Designing a minibinder for a TfoX C-terminal domain-containing protein

The target is a TfoX C-terminal domain-containing protein from Gammaproteobacteria.

Target sequence: MIKLADLPGLGPKSEQMLIESGVDSVEVLREIGSVRAFLRVKHNQGRVSLNLLYALEGALQGKHWLDIASEKKAELLMTLEEHEEVEKRLSDAY

Starting binder: QLRDAAALFEELGLDPEAVAEQLDDGGPSAIEYFFKFLFKNKVSAKSLAKISGKILSRLSPKNQKIYKKQFAKFKKAVAAAQ

Here is the predicted structure of the unmutated complex.
């Protein structure tokens, strides 16, 4: 059974942050994806480095977070911005 | 033809202190891969030394020892490749 902390780029601290944010297994991470998992942690912790986003995507793709930062930064940031815009619109509506 | 470490970090949006926290969380294997990544990207040892103080200050004592060992290996590998 693979724990979140056993994934490349993740460790005990990032695993605990994920668990506390409702991302408590590799299966949940695969289901919701790197961007939504990152946003759950960001909303729960307040201050979260983009390195975590790269690590979550790397874990899903079997790549190191530094390789993700090098290869996929623009795509991930675009997706993140899209999700944050949707959250803002929902917040403004209430 | 060697790249500047700080410039690469800026290009990738990487903050040295946040990198250090990620490395500390990931332990020895994360630190080893960090140096392999820097070698693959032809980062100069001199430029990496300039930012290593910020990285080391955020690592546990055990991971500081590992970082220093890997840095020495990195310096040798860069020198041998030239």
């Amino acid at each position: 059974m693979i724990k979140l902390a056993d994934l490349p780029g993740l460790g005990p601290k990032s695993e605990q942050m994920l668990i506390e944010s409702g991302v408590d297994s590799v299966e949940v991470l695969r289901e919701i994806g790197s961007v939504r998992a990152f946003l759950r942690v960001k909303h729960n912790q307040g201050r979260v480095s983009l390195n975590l986003l790269y690590a979550l995507e790397g874990a899903l793709q079997g790549k190191h977070w530094l390789d993700i930062a090098s290869e996929k930064k623009a795509e991930l940031l675009m997706t993140l911005e899209e999700h944050e815009e949707v959250e803002k619109r929902l917040s403004d509506a209430y | 033809q060697l790249r500047d470490a700080a410039a690469l970090f800026e290009e990738l949006g990487l903050d040295p202190e946040a990198v250090a926290e990620q490395l500390d969380d990931g332990g020895p294997s994360a630190i080893e891969y960090f140096f392999k990544f820097l070698f693959k990207n032809k980062v100069s040892a001199k430029s990496l030394a300039k930012i290593s103080g910020k990285i080391l200050s955020r690592l546990s004592p055990k991971n500081q020892k590992i970082y220093k060992k890997q840095f020495a290996k990195f310096k040798k590998a860069v020198a041998a490749a030239q």

Every structure and change in binding described here is a computed prediction, not a measurement.

1. What happens when the binder has aspartate in place of Glu21, glutamate in place of Pro28 and leucine in place of Phe39, none of which steadily contacts the target? Predicted binding stays about the same, and the starting design is kept. The new residues form no lasting contacts either, which probably explains why.

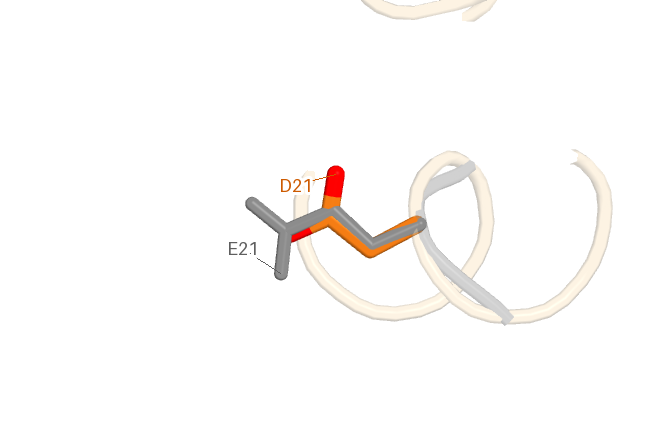
Aspartate in place of Glu21, with the old side chain gray and the new one orange; target residues, blue in close-ups, are too distant to appear. The close-ups each come from a single predicted structure, whose polar contacts are dashed; some don't hold up in repeat predictions, and the text doesn't count them.

2. Binder Lys40, in helix 3, forms a salt bridge with target Asp67. What does tyrosine in place of Lys40 do? The modelled interaction hardly changes, and the swap is dropped. Tyrosine finds no steady partner, suggesting that the lost salt bridge contributes little.

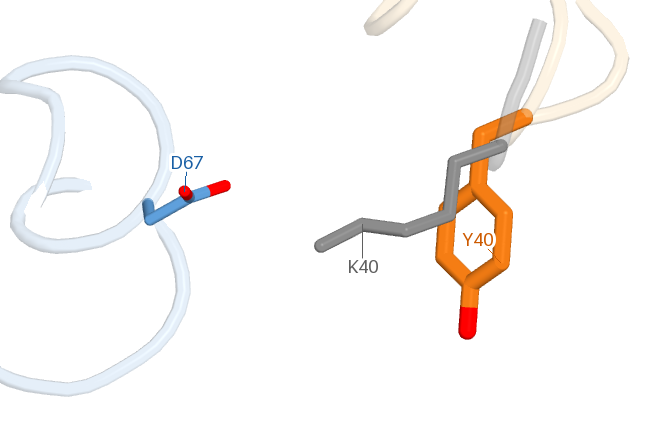
Tyrosine in place of Lys40, beside target Asp67.

3. Does lysine in place of Arg3, a binder loop residue with no stable target contact, make a difference? It is expected neither to help nor to hurt, so arginine stays. Lysine keeps the positive charge and likewise leaves the target alone. Binder Leu14 loses its contact with target Trp65, apparently at little cost.

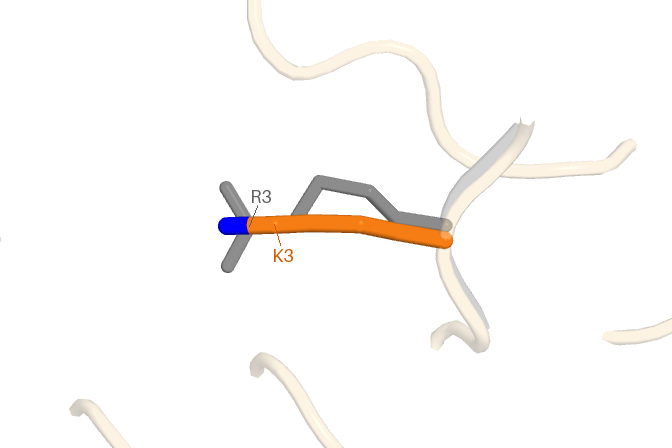
Lysine in place of Arg3, with no target residue near enough to show.

4. In the binder, Ala18 grazes target Ser49 and Asn51, Gly26 brushes target Leu10, and Tyr33 rests against target His64 and Asp67, hydrogen bonding to the latter. What follows from glutamine in place of Ala18, tyrosine in place of Gly26 and lysine in place of Tyr33? The mutant is a poorer predicted binder and cannot be placed reliably on the target. Crowding at position 26 or loss of the ring at 33 could be responsible, but the swaps are not separated.

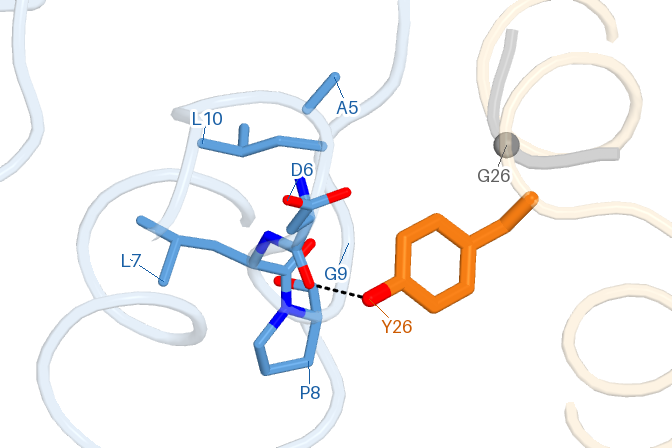
Tyrosine in place of Gly26, with the target stretch from Ala5 to Leu10.

5. Binder Gln22 hydrogen bonds to the backbone of target Gly9 and lies against target Trp65, while binder Asp25 bonds to target Gly11, Lys13 and Ser14. How do arginine in place of Gln22, glutamate in place of Asp25 and isoleucine in place of the noncontacting Val78 fare together? Predicted binding is much the same, and none is kept. Arg22 and Glu25 preserve those contacts, and Arg22 also reaches target Ser14 and Asn51. Binder Leu12 and Ala18 gain contacts, but binder Asp24 loses its salt bridge to target Lys13, so gains and losses may cancel.

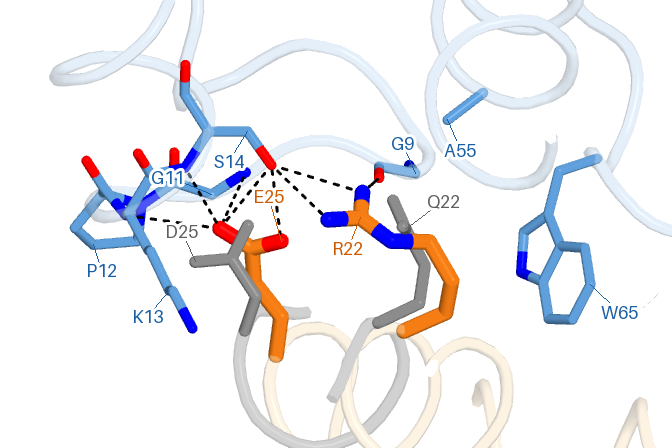
Arginine in place of Gln22 and glutamate in place of Asp25, with target residues including Gly9, Lys13, Ser14 and Trp65.

6. What about isoleucine in place of Gln22 alone, at this helix 2 position touching target Gly9 and Trp65? The modelled interaction is about as strong as before, so glutamine remains. Isoleucine sits against target Gly9, Asn51 and Trp65, and binder Leu12 gains a backbone hydrogen bond to target Tyr54. These may offset the loss of glutamine's hydrogen bond and of contacts from binder Val19 and Asp24.

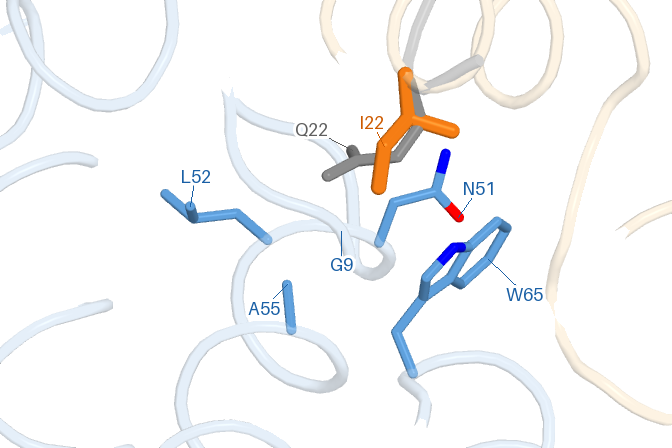
Isoleucine in place of Gln22, near target Gly9, Asn51 and Trp65.

7. Binder Asn41, in helix 3, has no steady partner on the target. What comes of lysine in place of Asn41? This mutant is a better predicted binder and becomes the best design so far. Lys41 hydrogen bonds to target Ser70, although binder Leu14 loses contact with target Trp65. The longer, flexible side chain probably spans a gap that asparagine cannot.

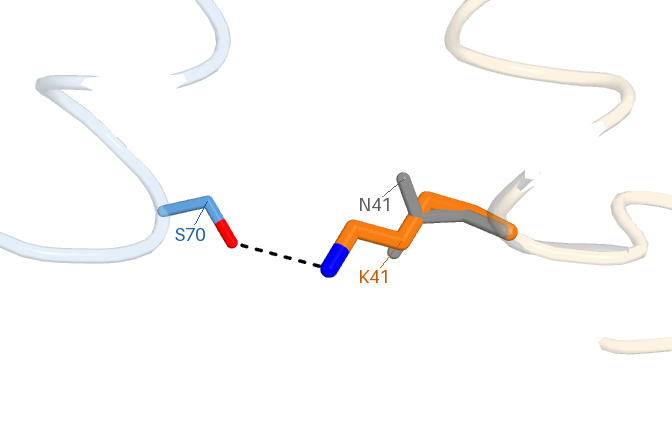
Lysine in place of Asn41, beside target Ser70.

8. In the same helix, binder Phe34 leans on target Leu66. How does arginine in place of Phe34 fare? The modelled interaction gets much weaker, and no dependable arrangement of the complex emerges. A charged group is probably a poor substitute for an aromatic ring against the hydrophobic leucine.

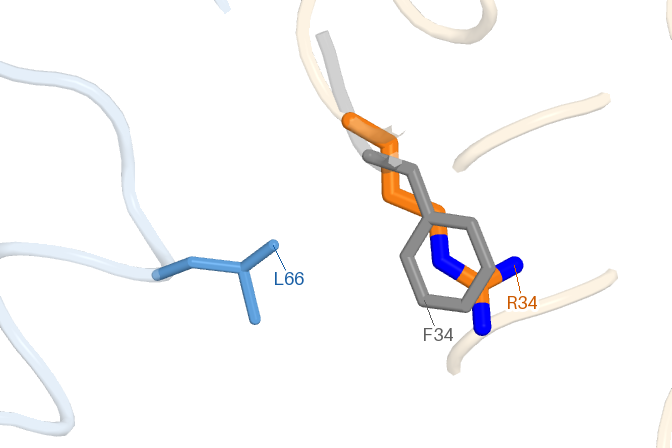
Arginine in place of Phe34, beside target Leu66.

9. Binder Ala20 lies in helix 2 without a lasting target contact. Does glycine in place of Ala20 matter? It is expected to help, and it joins Lys41 in the best design so far. Glycine makes no steady contact itself, but binder Leu12 gains a backbone hydrogen bond to target Tyr54 and touches target Ala69, while binder Leu14 settles against that tyrosine. Extra backbone freedom may let these residues seat better, though the contacts do not establish a cause.

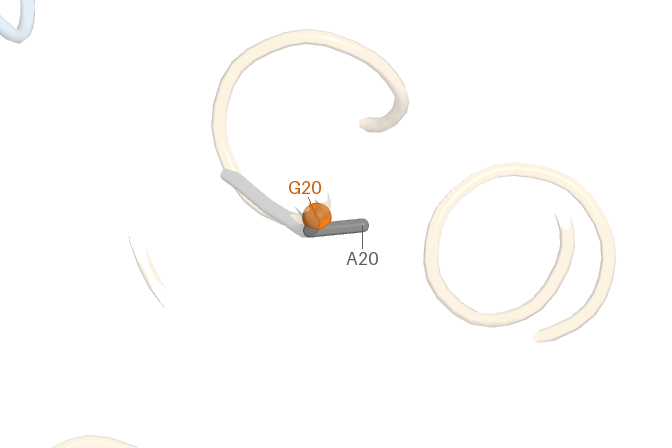
Glycine in place of Ala20, with no target residue close enough to draw.

10. The backbones of binder Glu11 and Ala18 hydrogen bond to target Lys73 and Asn51 respectively, and binder Asp25 bonds to target Gly11, Lys13 and Ser14. What results from tryptophan in place of Glu11, leucine in place of Ala18 and serine in place of Asp25? The modelled interaction gets stronger, and all three swaps are carried forward. Trp11 keeps the backbone bond, Leu18 rests on target Asn51, and Ser25 bonds to the backbone of target Leu10. The binder loop from Gly13 to Asp15 gains contacts with target Leu50 and Asn51. A shift in how the binder sits may explain the gain, but this mutant cannot credit any single swap.

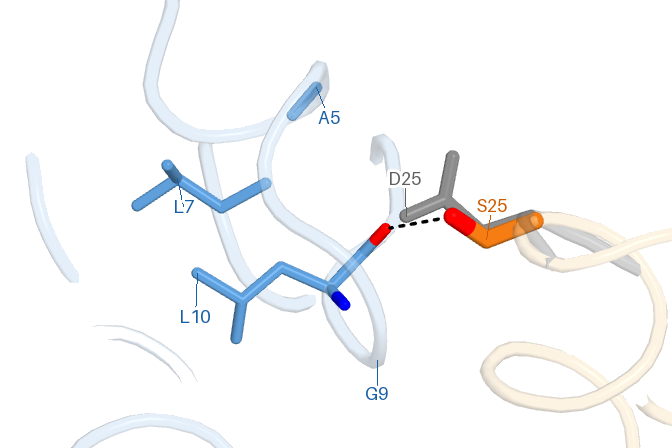
Serine in place of Asp25, with the old binder overlaid on the new pose near target Ala5, Leu7, Gly9 and Leu10.

11. Binder Leu14 now nestles among target Asn51, Tyr54 and Trp65. What is the effect of lysine in place of Leu14? The mutant is a far poorer predicted binder, with no trustworthy position on the target. This largely aromatic patch probably suits a nonpolar side chain and offers little compensation for burying a charge.

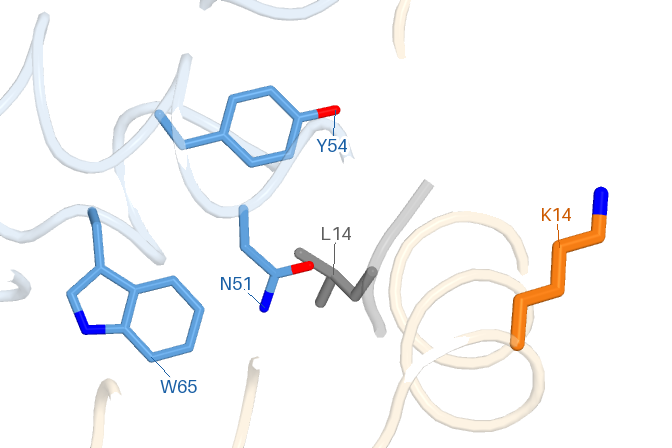
Lysine in place of Leu14, overlaid on the earlier pose with target Asn51, Tyr54 and Trp65.

12. While Leu14 occupies that patch, binder Glu21 now contacts target Gly11, Lys13 and Ser14, and binder Phe34 meets target Leu66. What happens with glutamate in place of Leu14, lysine in place of Glu21 and tryptophan in place of Phe34? Together they are expected to hurt badly, and the bound arrangement becomes uncertain. Each has a plausible drawback: charge in the aromatic patch, repulsion from target Lys13, or an oversized ring. Their shares cannot be told apart.

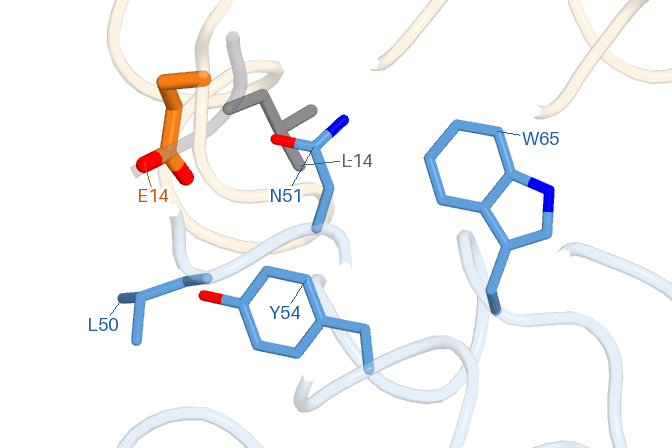
Glutamate in place of Leu14, overlaid on the earlier pose with target Leu50, Asn51, Tyr54 and Trp65.

13. Binder Gly13 and target Leu50 share a hydrogen bond between their backbones. What does isoleucine in place of Gly13 do? It greatly weakens the modelled interaction, leaving the binder's placement unresolved. Glycine can adopt backbone angles that are difficult for branched isoleucine, and the loop may need that freedom to approach the target.

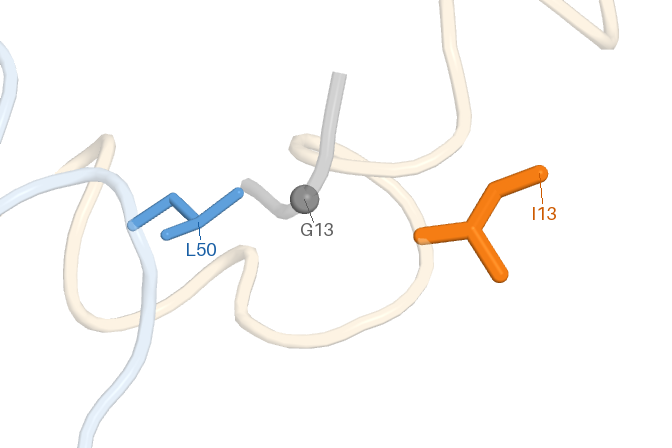
Isoleucine in place of Gly13, overlaid on the earlier pose beside target Leu50.

14. Binder Gln22 now hydrogen bonds to target Gly9 and Asn51 and touches target Trp65. How does methionine in place of Gln22 compare? It gives a much poorer predicted binder. Methionine lies against target Asn51, Ala55 and Trp65 but forms no hydrogen bonds. Since nonpolar isoleucine is tolerated in mutant 6, the amide's bonds seem to matter more in the binder's present arrangement.

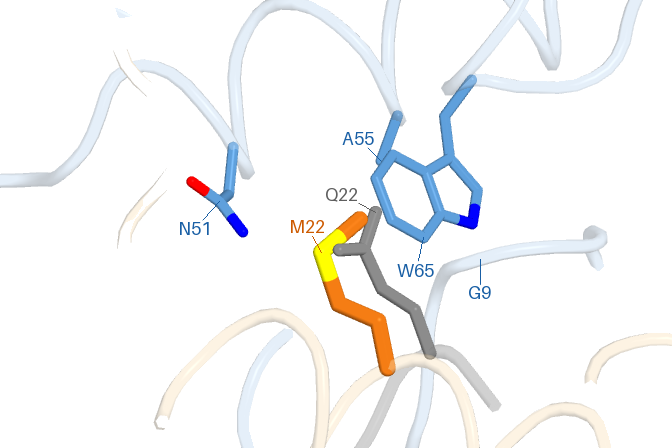
Methionine in place of Gln22, among target Gly9, Asn51, Ala55 and Trp65.

15. What does arginine in place of Gln22 do at the same spot, between target Gly9, Asn51 and Trp65? The modelled interaction becomes far weaker, and no reliable complex is found. Arginine is tolerated in mutant 5, but alongside Glu25 and before the later swaps. The site may now be less able to accommodate a long, charged side chain.

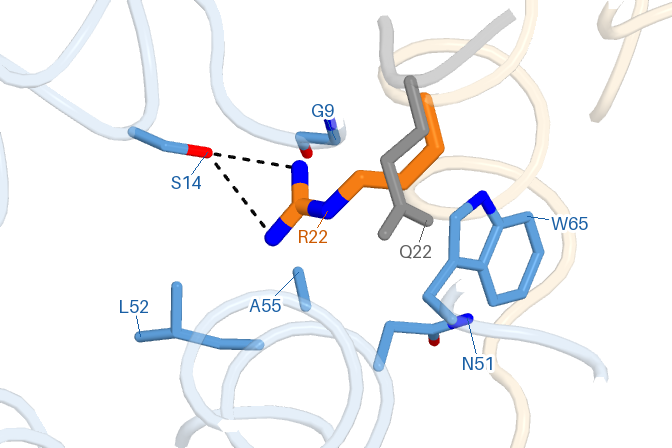
Arginine in place of Gln22, near target Gly9, Ser14, Asn51 and Trp65.

16. Binder Leu18 rests on target Asn51. What follows from alanine in place of Leu18, which restores the starting residue? The result is a better predicted binder, now the best design so far. Alanine still touches target Asn51, and binder Glu21 gains a salt bridge with target Lys13, perhaps because the smaller side chain permits a closer approach. The gain in mutant 10 therefore probably does not come from leucine.

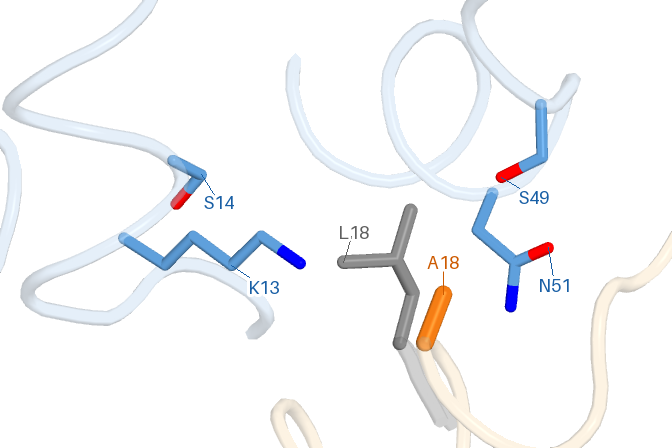
Alanine in place of Leu18, with target Lys13, Ser14, Ser49 and Asn51.

17. Binder Ser25 hydrogen bonds to the backbone of target Leu10. What follows from aspartate in place of Ser25, another return to the starting residue? This swap is expected to hurt a great deal. Aspartate recovers its bonds to target Gly11, Lys13 and Ser14, and some other earlier contacts return. However, binder Leu14 and Asp15 lose their hold on target Asn51, and binder Leu12 moves from target Ala69 to Ser70. Aspartate's rich local bonding may pull the whole binder into a less favorable position.

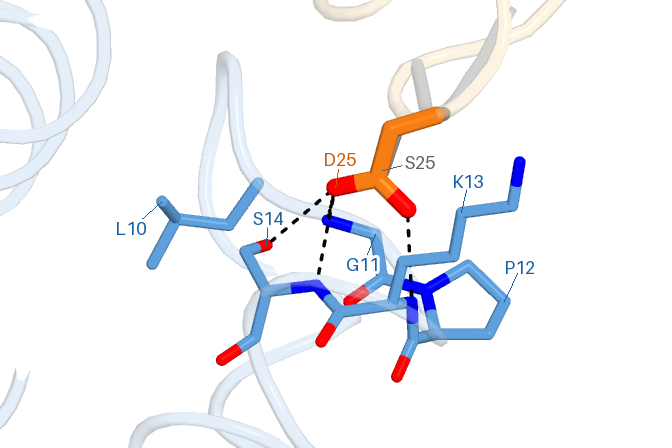
Aspartate in place of Ser25, with the old binder overlaid on the new pose along target Leu10 to Ser14.

18. Binder Gly26, in helix 2, has no persistent target contact. Does leucine in place of Gly26 change anything? Yes, the modelled interaction gets much weaker. Leucine reaches target Gly9, but binder Ser25 loses its bond to target Leu10, and binder Asp15 and Ala18 part from target Asn51. Bulk here probably wedges the surfaces apart, which would also fit the tyrosine in mutant 4.

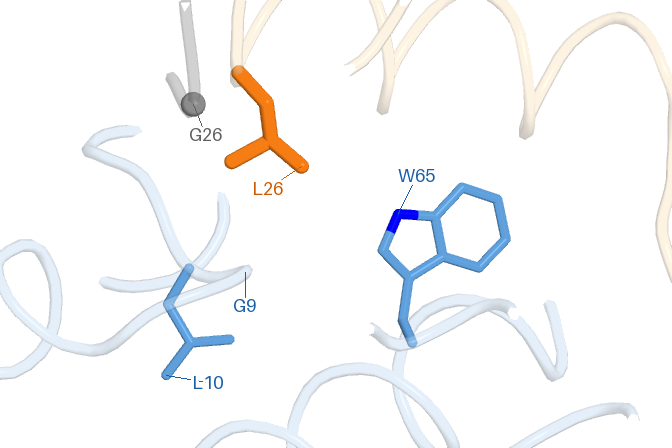
Leucine in place of Gly26, near target Gly9, Leu10 and Trp65.

19. Binder Gln22 still bonds to target Gly9 and Asn51 and lies against target Trp65. How does histidine in place of Gln22 fare? The mutant is a far poorer predicted binder whose position on the target is unclear. Histidine can form hydrogen bonds, but its rigid ring probably cannot match the reach and geometry of glutamine's amide.

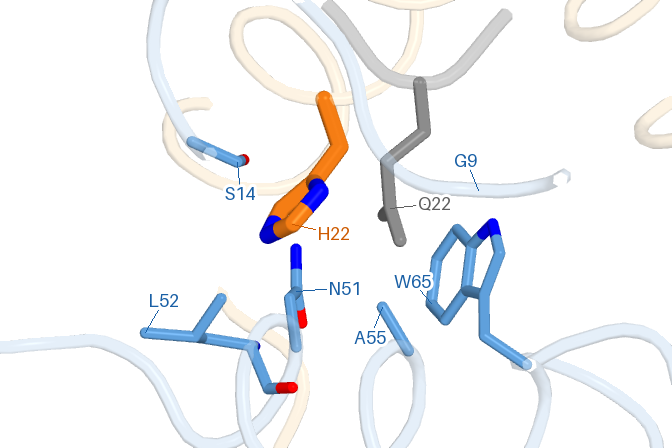
Histidine in place of Gln22, near target Gly9, Ser14, Asn51 and Trp65.

The best design overall is mutant 16, a far better predicted binder than the start, with a confidently modelled interface. It carries tryptophan in place of Glu11, glycine in place of Ala20, serine in place of Asp25 and lysine in place of Asn41.

Final binder: QLRDAAALFEWLGLDPEAVGEQLDSGGPSAIEYFFKFLFKKKVSAKSLAKISGKILSRLSPKNQKIYKKQFAKFKKAVAAAQ

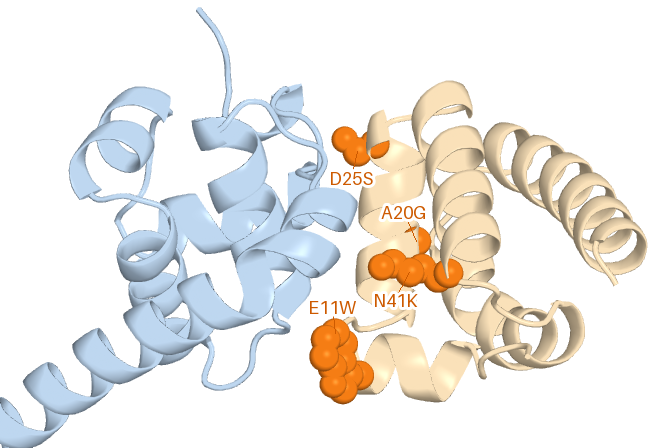
The whole final complex, with the target pale blue, the binder pale orange and side chains that differ from the start as orange spheres.

The predictions favor a binder with hydrophobic anchors: leucine at 14 against target Asn51 and Tyr54, and phenylalanine at 34 against target Leu66. Binder Leu12, Val19, Tyr33 and Phe37 extend the packing across the target stretch from His64 to Ser70, although none is tested alone, and neither is Trp11. Among polar residues, the models prefer glutamine at 22 to link target Gly9 and Asn51, serine at 25 for the backbone of target Leu10, and lysine at 41 to reach target Ser70. Binder Glu21 complements target Lys13, though binder Arg58 leaves a like charge near that lysine. Small residues are favored at binder positions 13, 18, 20 and 26, with alanine at 18 and glycine at the others.

The predictions argue against positive charge at binder positions 14 and 34, bulk at 13 and 26, aspartate at 25, and replacing Gln22 once the rest of this interface is in place. They favor side chains that let the whole binder sit well over those that add local contacts at the expense of others.